LSm3 is an Sm-like protein of bilaterian animals that associates with U6 snRNA. The site addressed here, with a nanobody, covered several of its β-strands and a stretch near its C-terminus. All structures and changes in binding were computed, and none was measured at the bench.

Target sequence: MADDVDQQQTTNTVEEPLDLIRLSLDERTYVKMRNDRELRGRLHAYDQHLNMILGDVEETIYKSTKQNIPMLFVRGDGIVLVAPPLRVG

Starting nanobody: QVQLQESGGGLVQAGGSLRLSCTASGRTSSIFEMGWFRQAPGKEREFVATVFLSIGDTDYADSVKGRFTISRDNAKNTVYLQMNSLKPEDTAVYYCAARAENYDRPGSEIVYWGQGTQVTVSS

Predicted structure:
Amino acid sequence: MADDVDQQQTTNTVEEPLDLIRLSLDERTYVKMRNDRELRGRLHAYDQHLNMILGDVEETIYKSTKQNIPMLFVRGDGIVLVAPPLRVG
Amino acid sequence: QVQLQESGGGLVQAGGSLRLSCTASGRTSSIFEMGWFRQAPGKEREFVATVFLSIGDTDYADSVKGRFTISRDNAKNTVYLQMNSLKPEDTAVYYCAARAENYDRPGSEIVYWGQGTQVTVSS
Repeated sequence: MADDVDQQQTTNTVEEPLDLIRLSLDERTYVKMRNDRELRGRLHAYDQHLNMILGDVEETIYKSTKQNIPMLFVRGDGIVLVAPPLRVG
Repeated sequence: QVQLQESGGGLVQAGGSLRLSCTASGRTSSIFEMGWFRQAPGKEREFVATVFLSIGDTDYADSVKGRFTISRDNAKNTVYLQMNSLKPEDTAVYYCAARAENYDRPGSEIVYWGQGTQVTVSS
């Protein structure tokens, strides 16, 4: 990729929707689901539809029930919000 | 829609302790994470600590790990930063921050900031 090196890919500035998710790759990421599920887990992978694989997941349902889930597949169509770690921004 | 009020700052000798508080008011049900940043004169604001309010997960800057502890009291909409073994380099204005869902623009967030509280650590 020497001829079209894209310096923009190394910045902390979010310029495309998926850039926000890229900042979260291999980091513990907060995910809010439509059904009042809140997740925090290590983002192993995602695709263009925001389907995600999260590891070591802490899950809260209705702000009270907690679970630990070693690996979780999250369908993108159920996601309300994805928040990268504060220390990255 | 959300207001943050810090308290607990002051002057302390190196090796001492302080406890900061930050209370949220207004539309607090939208807040999913609260935390602390700090800014020393002539420097950029830097991350210190955070807690996710429902999940309870915490995270810390490397420079404060083992010395600072963040905690929450959800019934009071309050987070605390217990700062132990303070060093002169911890001198800064400490800002509370809250991350909230933006109901007006789904899929986005709003970050709210407090006015800051001064912490001064003398040698």

Residues are numbered sequentially along each chain, not by an antibody scheme. In the starting model, binder F32 in CDR1 rested on target Y30, L81 and A83, while F52 and I55 in CDR2 both met target Y30 and R40. The framework's F37 and F47 covered target L86, and E101 in CDR3 formed a salt bridge with target K32. Each variant was made from, and compared with, the best nanobody so far, called the parent sequence.

The first mutation, E to Y at position 109 in CDR3, was predicted to boost binding. The glutamate had only grazed target A83, whereas the tyrosine lay against N12, A83 and P84 as the nanobody shifted its pose. A ring probably suited the nonpolar alanine and proline better than a carboxylate did. This variant became the parent sequence.

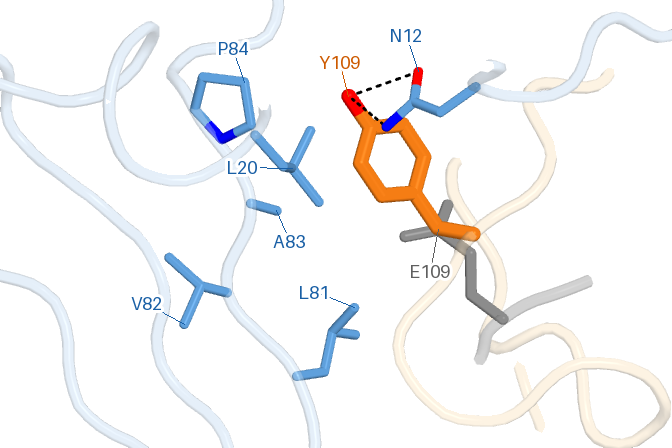
E to Y at position 109 near target N12, A83 and P84, with the old side chain gray, the new one orange and target residues blue. These views use one predicted model apiece and draw its polar contacts as dashes; a bond that most other predictions lack is treated as absent in the text.

Next, P to R at position 106 with G to Y at position 107 outperformed the parent sequence in silico, and both were kept. The original CDR3 pair had made little contact. R106 hydrogen-bonded to the backbone of target G76, D77 and I79, despite the like charge of target R34 nearby. Y107 nestled against target P17, L50 and I79 and paired its backbone with that of V80. This variant could not apportion the credit.

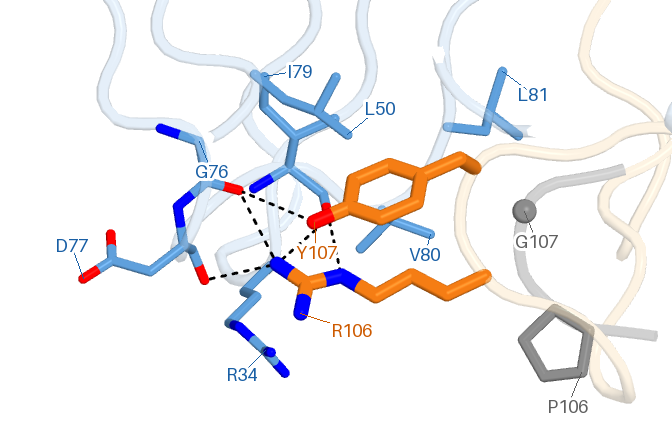
P to R at position 106 and G to Y at position 107, with target R34, L50, G76, D77, I79 and V80.

Changing Y to S at position 107 was predicted to diminish binding. Serine kept the backbone hydrogen bond with target V80 but gave up P17, L50 and I79, suggesting that the ring's cover of this hydrophobic patch mattered in its own right.

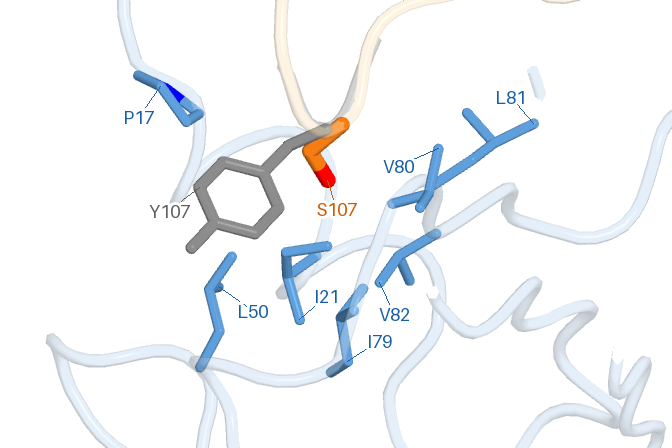
Y to S at position 107, beside target P17, L50, I79 and V80.

D to P at position 57 in CDR2, combined with R to K at position 105 in CDR3, was predicted to be neutral. Proline still touched target R40, and losing the salt bridge there may have been offset by removing a negative charge near target E58. Lysine moved a hydrogen bond from the backbone of target E15 to that of V14. Neither mutation was kept.

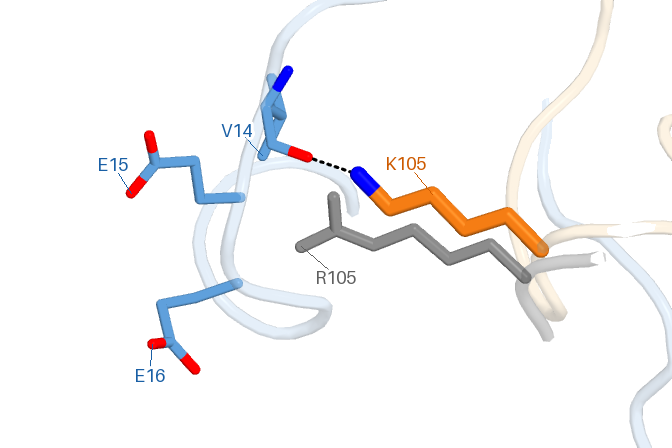
R to K at position 105, with target V14, E15 and E16.

The variant carrying F to S at position 32 and F to L at position 52 was strongly disfavored by the calculation. Both rings had leaned on target Y30, with F32 also reaching target L81 and A83, and F52 target R40. No reliable arrangement of the complex emerged, so the new contacts could not be read.

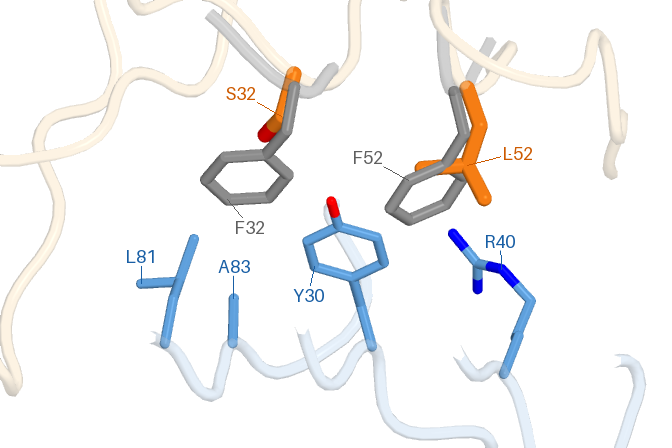
F to S at position 32 and F to L at position 52, with target Y30, R40, L81 and A83.

E to F at position 101 was predicted to be deleterious. Phenylalanine retained contact with target L81 but lost V80 and the salt bridge to K32, and binder R105 and R106 also shed hydrogen bonds. An acid seemed the better partner for a surface bearing a lysine.

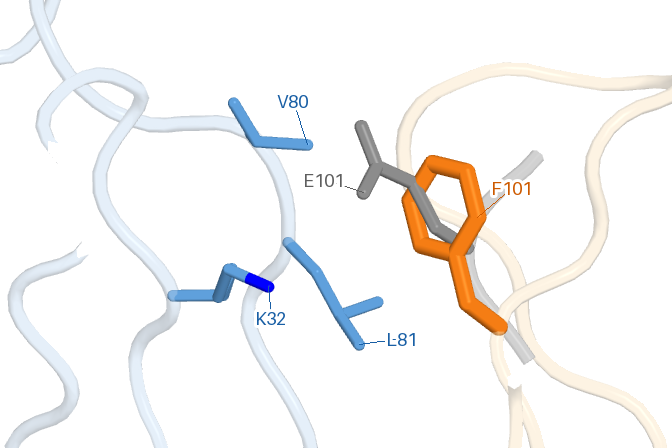
E to F at position 101, near target K32, V80 and L81.

R to Q at position 105 left predicted binding about the same. The hydrogen bond to the backbone of target E15 gave way to a glancing contact with V14, implying that this bond contributed little. The parent sequence stayed in place.

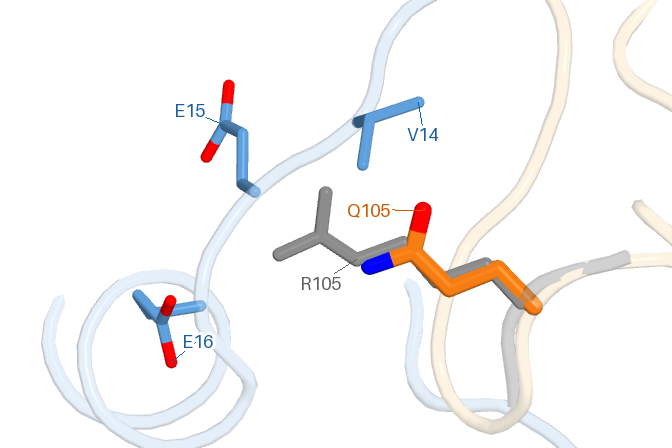
R to Q at position 105, alongside target V14, E15 and E16.

With R to N at position 105 and R to I at position 106, the nanobody underperformed in silico. N105 merely brushed target T13. I106 sat against target V80, but its hydrocarbon side chain could not replace arginine's hydrogen bonds to the backbone of target G76, D77 and I79, a plausible source of the decline.

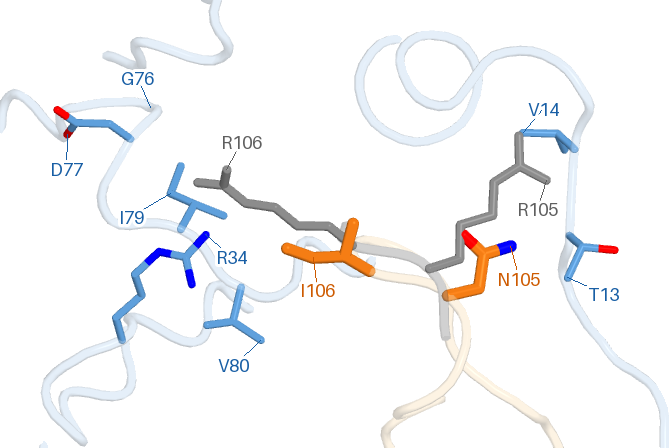
R to N at position 105 and R to I at position 106, with target T13, G76, D77, I79 and V80.

I to T at position 55 plus I to E at position 110 was predicted to be tolerated, without a gain, and was not carried forward. In CDR2, threonine traded contacts with target Y30, E38 and R40 for packing against T60 and K66, while binder D57 gained a salt bridge to that lysine. In CDR3, position 110 let go of target T10. Gains and losses may have balanced.

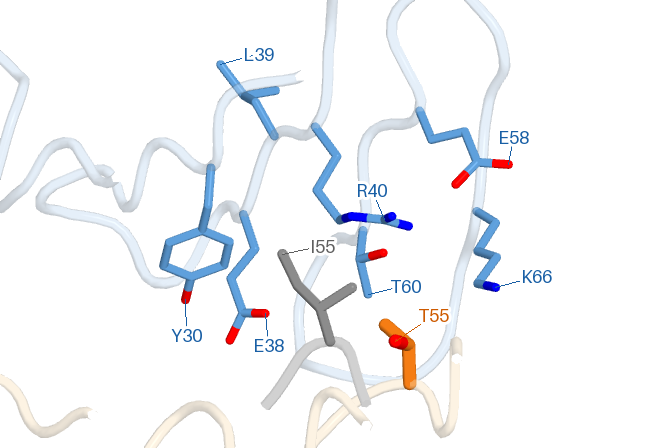
I to T at position 55, among target Y30, E38, R40, T60 and K66.

Pairing F to N at position 32 with R to G at position 106 was predicted to be severely damaging. The mutations removed both the ring on target Y30, L81 and A83 and the side chain bonded to the target backbone around G76. The nanobody could no longer be placed with confidence, and the two effects could not be separated.

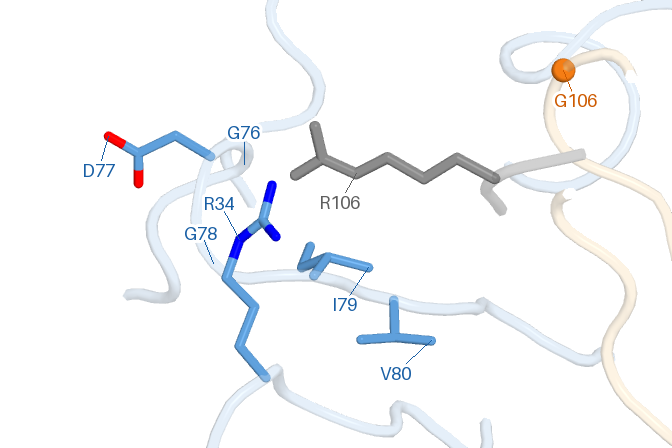
R to G at position 106, with the variant overlaid on the parent's pose near target R34, G76, D77 and I79.

On its own, R to N at position 105 was neutral in the calculation and was not adopted. Asparagine lost the bond to target E15 and only skimmed V14. This pointed to the isoleucine at position 106 as the likely liability when the two had been combined.

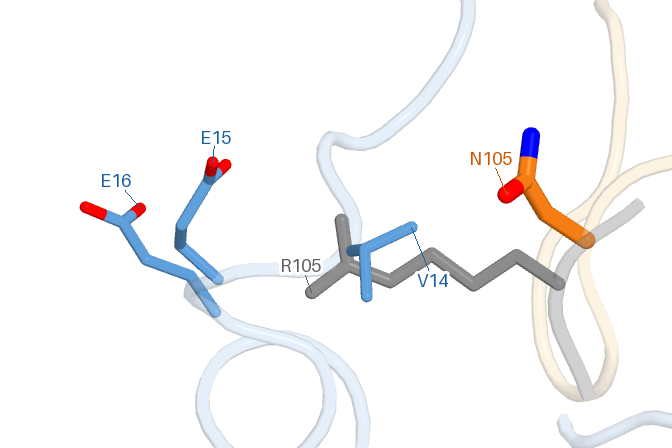
R to N at position 105, next to target V14, E15 and E16.

The single mutation F to S at position 32 was predicted to diminish binding sharply. With a small polar group replacing the ring that had spanned target Y30, L81 and A83, there was again no dependable pose. Binder F32 thus appeared to be an anchor.

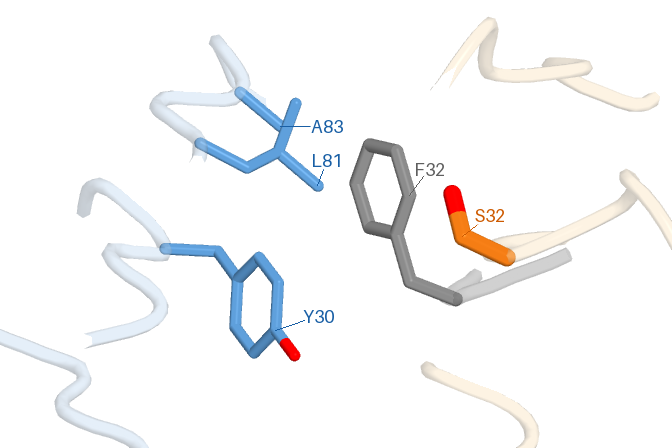
F to S at position 32, with target Y30, L81 and A83.

Y to R at position 107, together with I to G at position 110, was disfavored by the calculation. In a shifted pose, R107 still reached target L50 and hydrogen-bonded to the backbone of E16, G76 and I79, but lost tyrosine's packing against P17 and I79 and its pairing with V80. G110 left target T10 and made only faint contacts. The new polar bonds apparently did not make up for the combined losses.

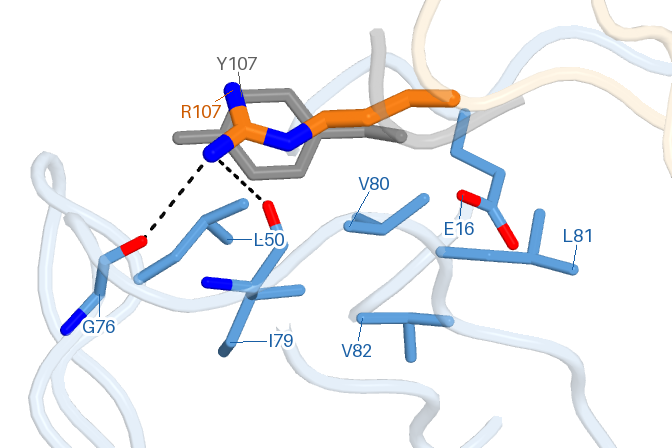
Y to R at position 107, amid target E16, L50, G76, I79 and V80.

A variant with R to Y at position 105 matched the parent sequence in silico and did not replace it. Tyrosine gave up the bond to target E15 and found no lasting partner, further evidence that little depended on this side chain.

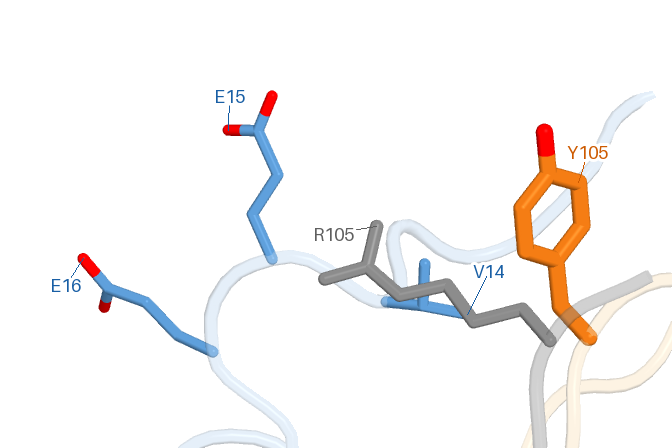
R to Y at position 105, shown with target V14, E15 and E16.

F to L at position 32 was predicted to be highly deleterious. Leucine still met target Y30 and L81 but not A83, and binder F47 lost touch with target L86. These modest changes did not fully explain so large a drop, though it suggested that hydrophobicity without the ring's size and flat shape was insufficient.

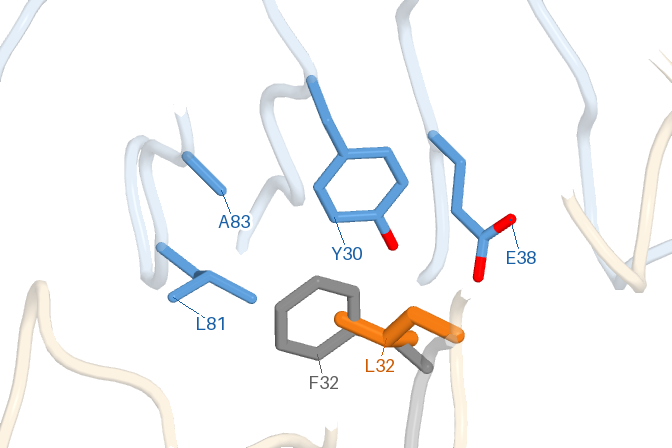
F to L at position 32, near target Y30, E38, L81 and A83.

S to L at position 108 in CDR3 was predicted to be beneficial. Serine had scarcely reached target V80 and L81, whereas leucine settled against E15, P17 and L20. It probably buried more nonpolar surface next to the patch under binder Y107. The mutation entered the parent sequence.

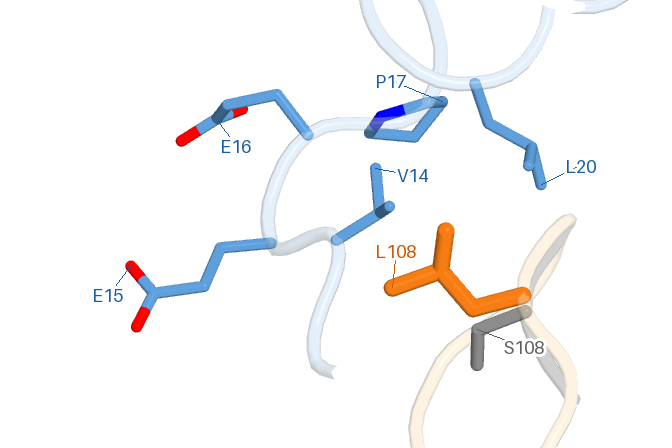
S to L at position 108, beside target E15, P17 and L20.

Y to Q at position 109 underperformed this new parent sequence in silico. Tyrosine had by now been contacting target L20, A83 and P84, and glutamine kept only A83. Like the original glutamate, a flexible polar side chain seemed a poor cover for this nonpolar surface.

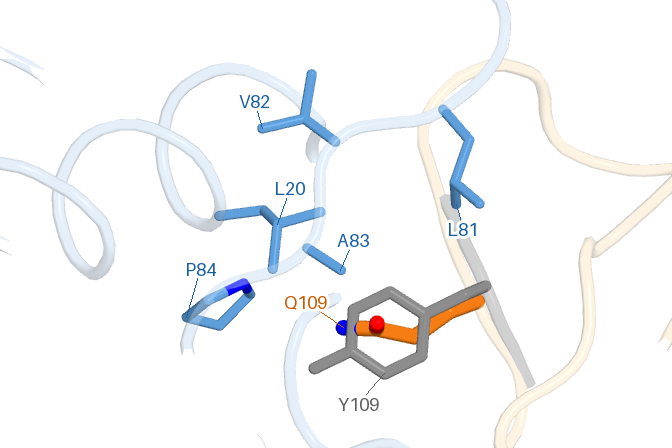
Y to Q at position 109, with target L20, A83 and P84.

F to M at position 52 with Y to G at position 112 was heavily disfavored by the calculation. Methionine preserved the contacts with target Y30 and R40, while glycine in CDR3 lost the one with target Q9. The pose moved, and binder R106 lost its bond to target D77. Either missing ring, or both, could have been responsible.

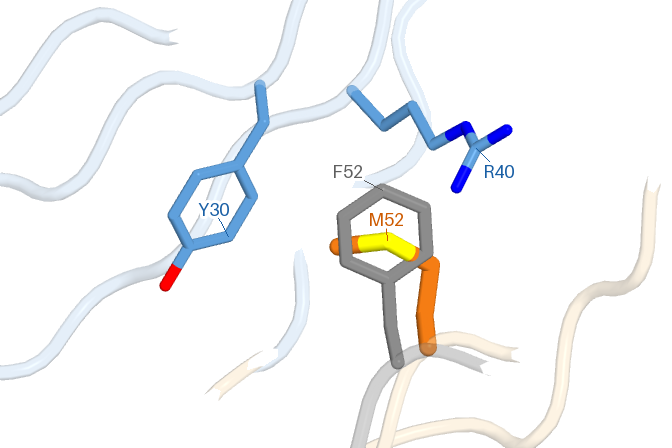
F to M at position 52, against target Y30 and R40.

The best design overall therefore carried P to R at position 106, G to Y at position 107, S to L at position 108 and E to Y at position 109. It far outperformed the starting nanobody in silico, and its interface was modelled with moderate confidence.

Final nanobody: QVQLQESGGGLVQAGGSLRLSCTASGRTSSIFEMGWFRQAPGKEREFVATVFLSIGDTDYADSVKGRFTISRDNAKNTVYLQMNSLKPEDTAVYYCAARAENYDRRYLYIVYWGQGTQVTVSS

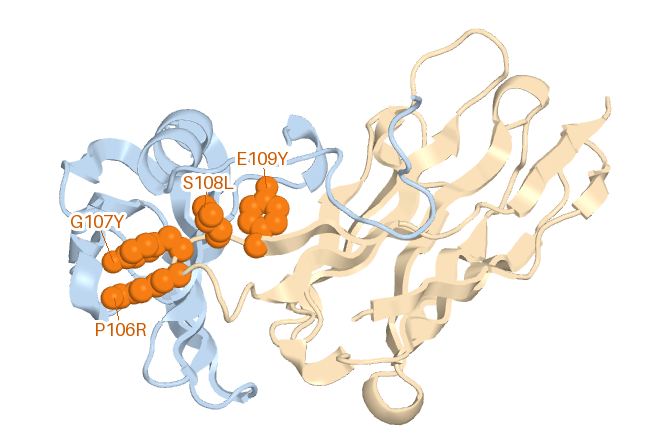
The whole final complex, with the target pale blue, the binder pale orange and side chains that differ from the start as orange spheres.

Against this target, the predictions favored a phenylalanine at binder position 32, lying on target Y30, L81 and A83, and a CDR3 that filled the neighboring surface. That meant arginine at 106 to bond with the target backbone, tyrosine at 107 over target P17, L50 and I79, leucine at 108 against target P17 and L20, and tyrosine at 109 over target L20, A83 and P84. Glutamate was preferred to phenylalanine at 101, opposite target K32. Binder position 105 accepted varied side chains, and 55, 57 and 110 tolerated some changes, though these were tested only in pairs. The calculations argued against replacing the ring at 32, even with leucine, putting nonaromatic polar residues at 107 or 109, giving up the hydrogen-bond donors at 106, or removing the rings at 52 and 112 together.